# Reading a nanobody interface on a DUF4382 domain-containing protein, mutation by mutation

The surface in question is a mostly stranded face of the DUF4382 domain-containing protein from Algoriphagus. Its middle is greasy and aromatic (target Y193, I195, V198, Y223, L235), with a second such patch at W35, L110, V154, P157 and L160. Charged target residues sit around these: K150, D199, D225, K227 and D233. The binder is a nanobody that covers this face with all three CDRs plus framework residues F37 and F47.

Everything here is in silico: both the structures and the outcomes were computed from a model's view of the interface, and nothing was measured. Residues are numbered sequentially along each chain as shown, not by an antibody scheme.

Target sequence: MLLLACSAVAWSCNEFDSSPKALVNVLLIDAPAQWDSVIVEIQGIELEFVPNGREGEIQKIFLPYEPGDKQVDVSQLVGGTALPVARSEMQLGQITGITLRLGPGNSLFLDEDRYPLELPGGKTDYFQALDIDLESGISYDLVLDFDLEKSIQVTSPNPLILDFNPTISAYSGIGRGDLTGTTSPTDLRPVIYAIRNVDSVSTHVNTSGNFLFRLDPGNYTIYIDPKDIEYSDTLFNVEIKTGKTTPLDRITLTKK

Starting nanobody, the first parent sequence: QVQLAESGGGLVQAGGSLRLSCAASGRGYITLLMGWFRQAPGKERDFVAGILVPKDFTYYADSVKGRFTITRDNYKNTLYLQMDSLKPEDTAVYYCKGVFIHSEYGTELDVWGQGTLVTVSS

## Around K150 and D233

The first mutant carried L32P in CDR1 and E108Y in CDR3. L32 lay against target Y193 and Y223. E108 formed a salt bridge with K150, hydrogen bonded to S200, and made backbone hydrogen bonds to E149 and Q153, though its charge also sat close to that of E149. Predicted binding was much weaker, and the parent sequence stayed. The model settled on no reliable placement for either new residue, so the contacts can't say which mutation did the harm. Proline's restricted backbone may have disturbed CDR1.

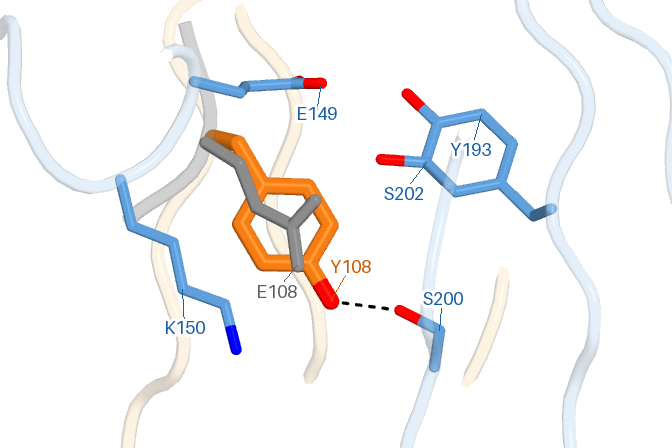
Close-up of E108Y beside target residues E149, K150, Y193, S200 and S202, with the old side chain in gray, the new one in orange and the target in blue. Only one of the repeated predictions is pictured each time, with dashes for its possible hydrogen bonds; the text follows the consensus of the predictions, so the two can differ.

Next came K55R in CDR2 with G106L in CDR3. K55 paired with D233 and touched Y223 and L235, while G106 only grazed Q34 and E149. Predicted binding was stronger, so both mutations entered the parent sequence. R55 kept the salt bridge with D233, and L106 now rested on Q34 and K227. A likely contributor is that leucine offers a side chain where glycine has none, but the two changes weren't separated.

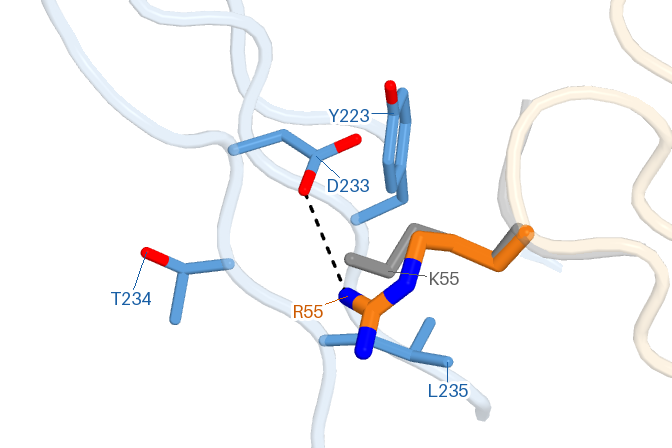
Close-up of K55R beside target residues Y223, D233, T234 and L235.

The third mutant combined I101V and E108L, both in CDR3. I101 sat against Y193; E108 still had its K150 salt bridge and its backbone bonds to E149 and Q153. Predicted binding was much weaker, and the mutant was dropped. V101 only just reached Y193. L108 kept the backbone bonds and gained Y193, but the salt bridge was gone, as leucine has no charge. Valine's smaller size may also have mattered; the pair leaves this open.

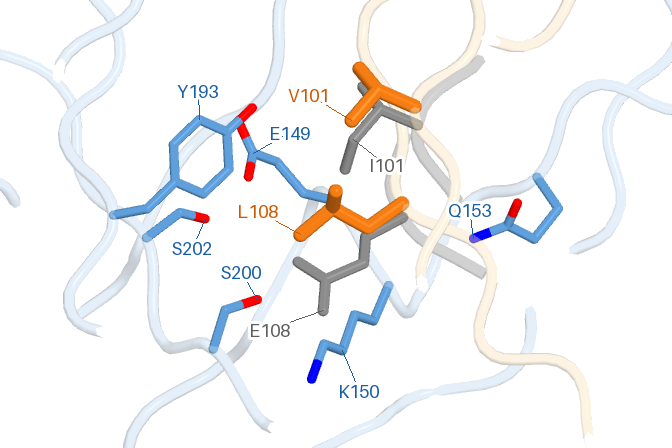
Close-up of E108L and I101V beside target residues E149, K150, Q153, Y193, S200 and S202.

## From N197 to W35

L52F and Y59F both changed CDR2. L52 lay on Y223 and L235, and the Y59 side chain hydrogen bonded to the backbone of N197. Predicted binding was weaker, so neither was kept. F52 held its old contacts and added I195, but F59 merely brushed T221. Phenylalanine lacks tyrosine's hydroxyl and cannot replace that hydrogen bond, which probably contributed.

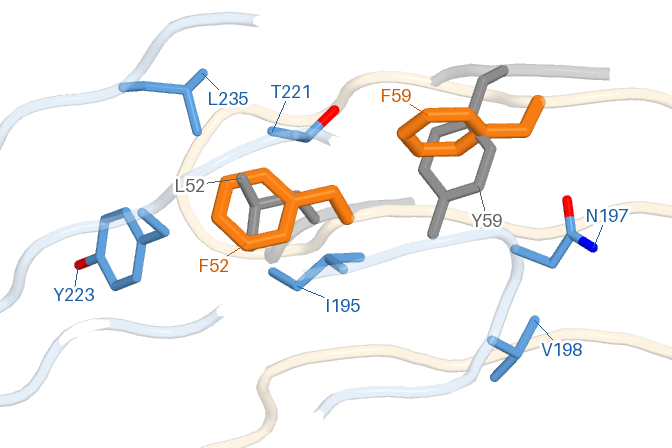
Close-up of L52F and Y59F beside target residues I195, N197, V198, T221, Y223 and L235.

L106D and E108L were then tried together, replacing the leucine on Q34 and K227 and the glutamate paired with K150. Predicted binding was weaker, and the parent sequence was unchanged. D106 formed a salt bridge with K227, as opposite charges can. L108, however, made only faint contacts, and the backbone bonds at that position disappeared. Those losses may have outweighed the new salt bridge.

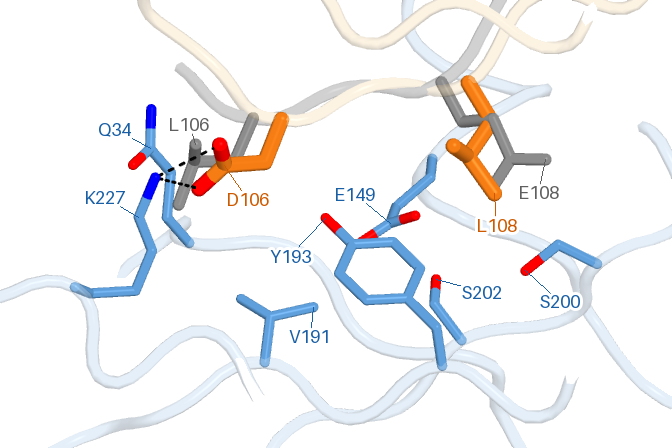
Close-up of E108L and L106D beside target residues Q34, E149, V191, Y193, S200, S202 and K227.

The next mutant paired L33V in CDR1 with Y105R in CDR3. L33 touched I195 and V198. Y105 lay among W35, L110, V154, P157 and L160, its side chain bonded to the backbone of P157 and its own backbone bonded to Q34. Predicted binding was much weaker, and the parent sequence stood. V33 kept both contacts, whereas R105 held nothing steadily, and neighbors H102 and T107 lost V154 and W35. A charged arginine is probably a poor substitute for an aromatic ring on this largely hydrophobic patch.

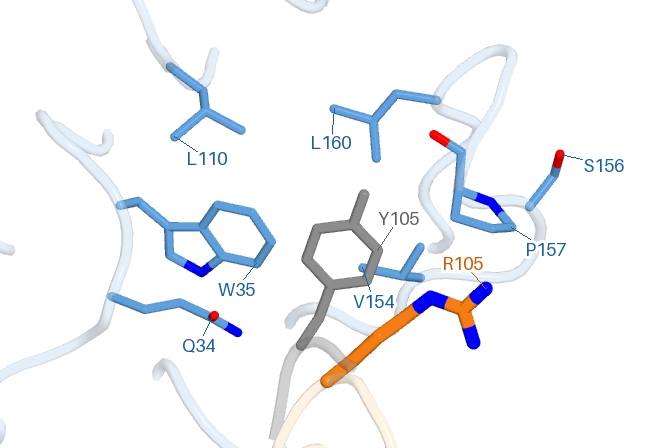
Close-up of Y105R beside target residues Q34, W35, L110, V154, S156, P157 and L160.

A four-mutation mutant followed: L52G, R55F and F57Y in CDR2, and T107H in CDR3. L52 and R55 shared Y223 and L235, with R55 also paired to D233; F57 grazed T221, and T107 touched W35 and I152. Predicted binding was much weaker, and nothing carried over. None of the four was placed reliably. Glycine has no side chain to offer and phenylalanine no charge for D233, so lost contacts there are a plausible cause, though not an isolated one.

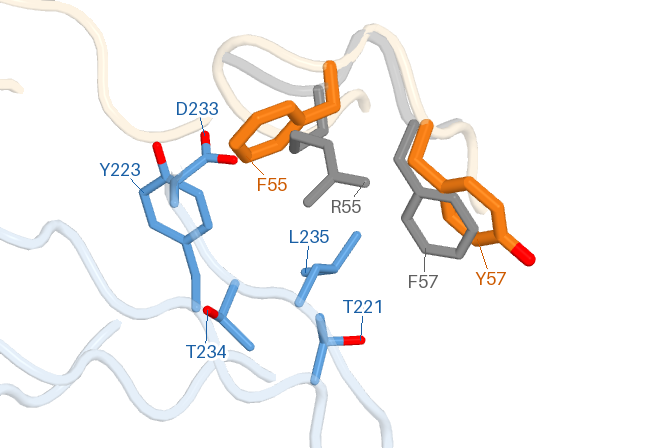
Close-up of R55F and F57Y, with the variant laid onto the earlier design's pose, beside target residues T221, Y223, D233, T234 and L235.

M34S in CDR1 then came with Y105V. M34 had only a slight contact with V198, while Y105 had the full set described above. Predicted binding was much weaker, and the parent sequence remained. S34 behaved much like M34, but V105 found no lasting contact, and T107 came away from W35 and I152. Valine is hydrophobic but small and not aromatic, so it probably can't span what tyrosine did.

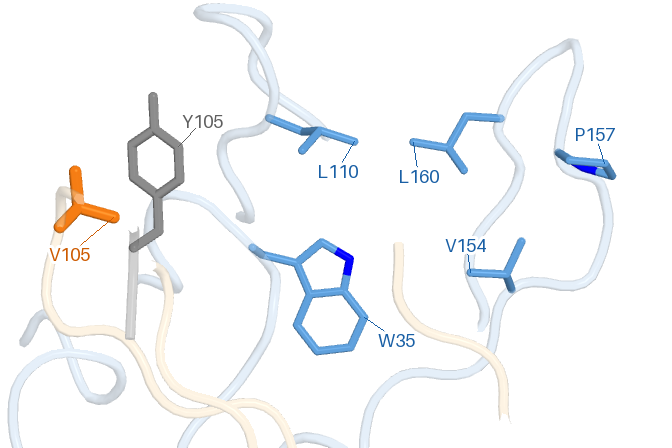
Close-up of Y105V beside target residues W35, L110, V154, P157 and L160.

## CDR2 and CDR3 together

L52I and L106D were the next pair, exchanging one leucine on Y223 and L235 and another on Q34 and K227. Predicted binding was essentially unchanged, so the parent sequence was kept. I52 traded Y223 for I195 and T221 while holding L235. D106 paired with K227 and hydrogen bonded to H204. Y59 moved its hydrogen bond from the backbone of N197 to that of V198. Gains and losses apparently balanced.

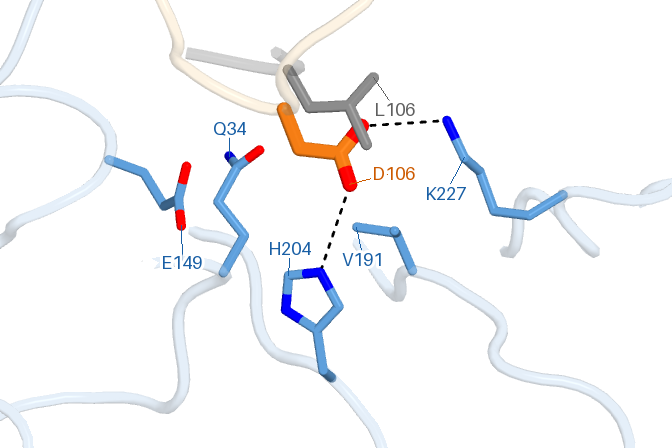
Close-up of L106D beside target residues Q34, E149, V191, H204 and K227.

Y105F with E108L tested a subtler change at 105, removing just the hydroxyl, alongside the loss of charge facing K150. Predicted binding was much weaker, and both were discarded. F105 kept V154 and P157 but lost W35, L110, L160 and its hydrogen bonds. L108 touched E149, K150 and Y193 without the backbone bonds. The missing hydroxyl rules out the old side-chain bond to P157, but E108L may share the blame.

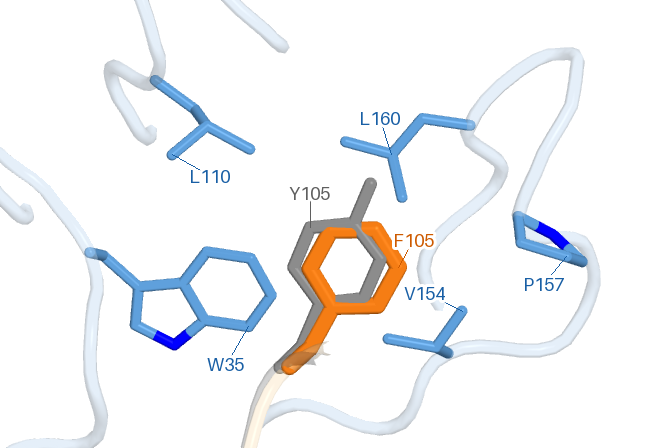
Close-up of Y105F beside target residues W35, L110, V154, P157 and L160.

Another mutant held L33P, Y105T, L106M and L109V. The original residues touched, in turn, I195 and V198; the W35 patch; Q34 and K227; and Q153. Predicted binding was much weaker, and the parent sequence stayed in place. No new side chain had a dependable position. Threonine lacks an aromatic ring, which may have hurt at 105, but four simultaneous changes can't be untangled.

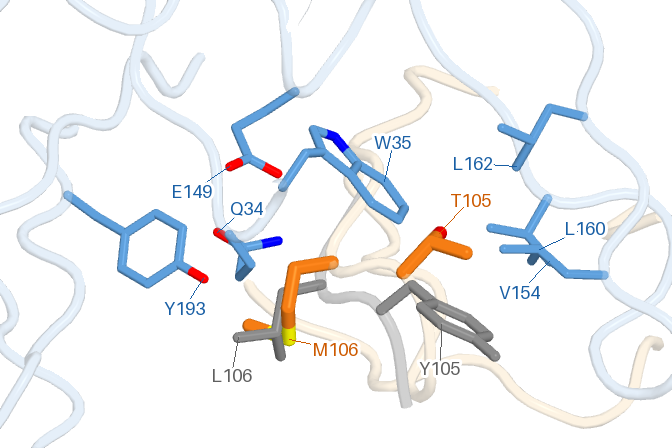
Close-up of Y105T and L106M, with the variant laid onto the earlier design's pose, beside target residues Q34, W35, E149, V154, L160, L162 and Y193.

## The I195 and V198 patch

L33E and I101L changed a residue resting on I195 and V198 and another on Y193. Predicted binding was much weaker, and neither mutation was adopted. Again the model gave no trustworthy placement. A negative charge at 33 would probably sit badly against two hydrophobic residues, but the contribution of I101L is unknown.

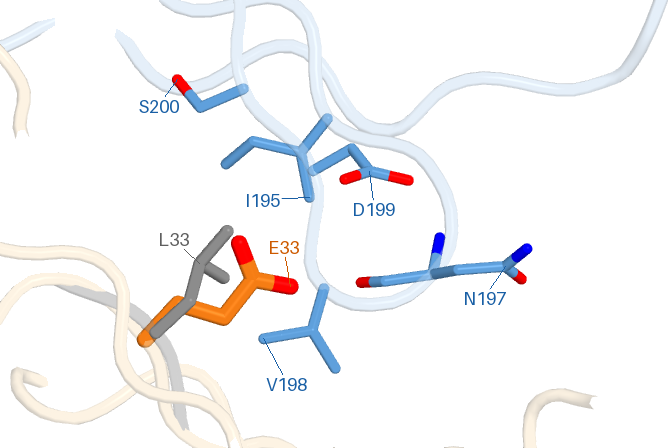
Close-up of L33E, with the variant laid onto the earlier design's pose, beside target residues I195, N197, V198, D199 and S200.

Y59W, K97I, V99I and Y105G came as a set. Y59 bonded to the backbone of N197; K97 bonded to the backbone of V198 and paired with D199; V99 touched V198; Y105 covered the W35 patch. Predicted binding was much weaker, leaving the parent sequence as it was. No contacts could be assigned with confidence. Isoleucine cannot pair with D199 and glycine has no side chain, so either loss could have contributed.

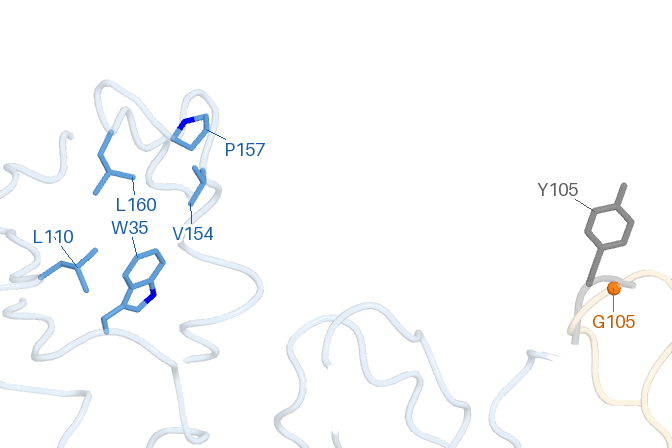
Close-up of Y105G beside target residues W35, L110, V154, P157 and L160.

L33V, L52I, R55K and L106D were then combined, with R55K restoring the starting lysine. The parent residues touched I195 and V198 (L33), Y223 and L235 (L52), D233 and its neighbors (R55), and Q34 and K227 (L106). Predicted binding was stronger, and all four joined the parent sequence. V33 kept its contacts, I52 reached I195, T221 and L235, K55 still paired with D233, and D106 paired with K227. L52I and L106D alone had made no difference, so the gain seems to have needed L33V, R55K or both; the contacts don't show why.

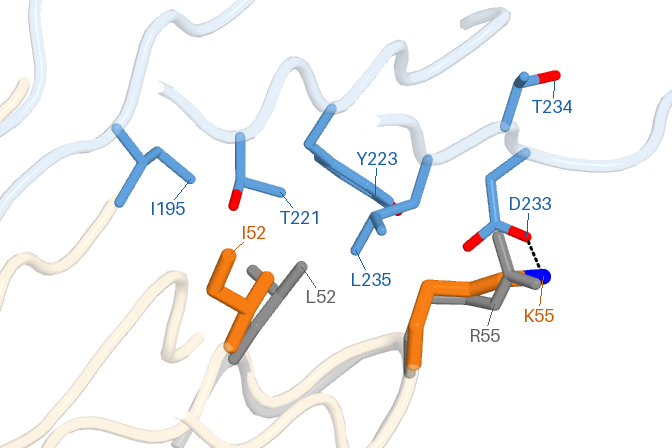
Close-up of R55K and L52I beside target residues I195, T221, Y223, D233, T234 and L235.

## Charges near D225, K150 and D199

I30R in CDR1 was joined by E108L. I30 had no steady partner. E108 now hydrogen bonded to S200 and S202, touched E149 and K150, and kept its backbone bonds to E149 and Q153, but no longer showed a salt bridge with K150. Predicted binding was stronger, and both mutations were carried forward. R30 formed a salt bridge with D225, despite the like charge of K227 nearby. L108 kept both backbone bonds and lay on K150, Y193 and V201. The new charge pair probably helped, but the share due to E108L is unresolved.

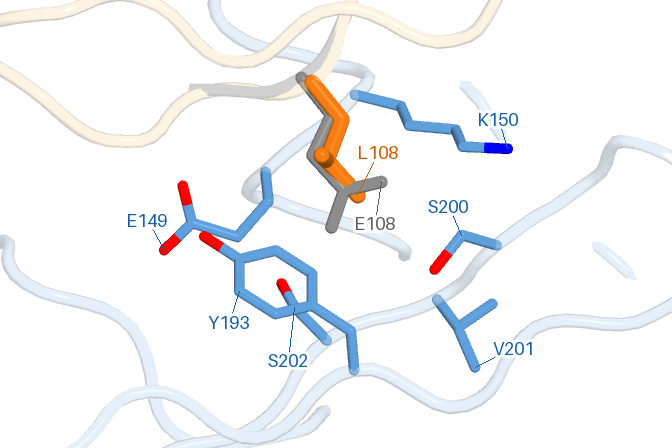
Close-up of E108L beside target residues E149, K150, Y193, S200, V201 and S202.

Y59K and K97E altered a tyrosine bonded to the backbone of V198 and a lysine paired with D199. Predicted binding was much weaker, and the parent sequence held. K59 found hydrogen bonds to the backbones of R196 and N219. E97 still touched V198 and D199, but put a negative charge beside a negative residue. That repulsion is a likely cause, though Y59K was present too.

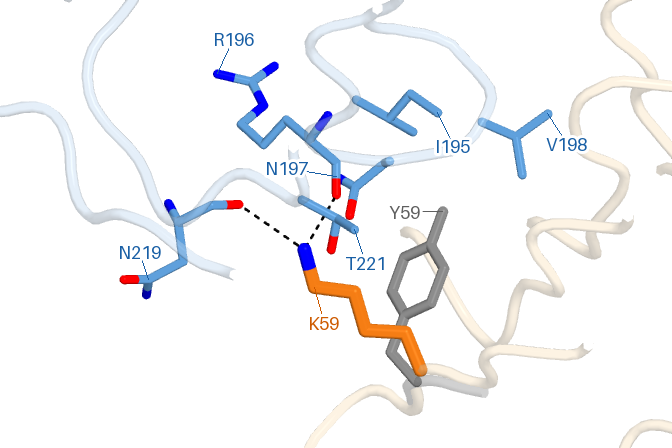
Close-up of Y59K beside target residues I195, R196, N197, V198, N219 and T221.

Y105D and L109F replaced the tyrosine on W35, V154, P157 and L160 and the leucine on Q153. Predicted binding was weaker, and neither was retained. Both new side chains lacked steady contacts, and the K97 salt bridge with D199 was lost as well. A small, charged aspartate probably suits the W35 patch poorly.

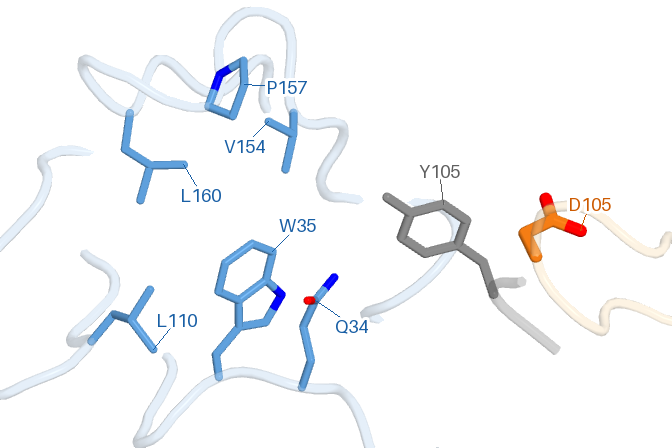
Close-up of Y105D beside target residues Q34, W35, L110, V154, P157 and L160.

## The final complex

The best design was therefore the parent sequence that had gained I30R and E108L. Relative to the start it carried I30R, L33V, L52I, G106D and E108L, and its predicted binding was much stronger.

Final nanobody: QVQLAESGGGLVQAGGSLRLSCAASGRGYRTLVMGWFRQAPGKERDFVAGIIVPKDFTYYADSVKGRFTITRDNYKNTLYLQMDSLKPEDTAVYYCKGVFIHSEYDTLLDVWGQGTLVTVSS

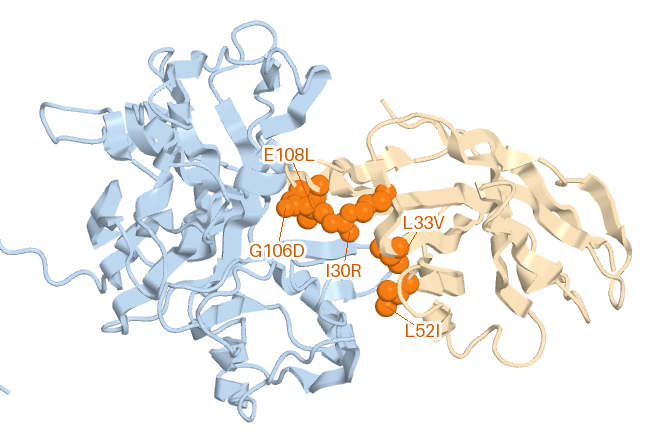
The whole final complex, with the target in pale blue, the binder in pale orange and the side chains that differ from the start as orange spheres.

## What this target wants from a binder

The predictions most consistently favored tyrosine at 105, against target W35, V154, P157 and L160. Arginine, valine, phenylalanine, threonine, glycine and aspartate all appeared there in weaker mutants. Each had companions, but the pattern favors a large aromatic side chain with a hydroxyl.

Near I195 and V198, position 33 favored a compact hydrophobic residue: valine was in a stronger mutant, while proline and glutamate were in much weaker ones. Isoleucine served well at 52, where phenylalanine and glycine appeared only in weaker sets. Isoleucine at 101, facing Y193, is best left alone, since both valine and leucine came with large losses, never in isolation.

Charge should complement the target. Lysine or arginine at 55 suited D233, lysine at 97 suited D199, and arginine at 30 could reach D225. Aspartate at 106 could pair with K227, though leucine there also featured in a stronger mutant. Tyrosine at 59 is worth keeping for its hydrogen bond, as phenylalanine, tryptophan and lysine all accompanied losses.

Position 108 depends on context. Leucine was in three weaker mutants before it appeared in a stronger one with I30R, so it should be judged with its neighbors. The predictions advise against proline in CDR1, negative charge beside D199, and small or charged replacements on the W35 patch.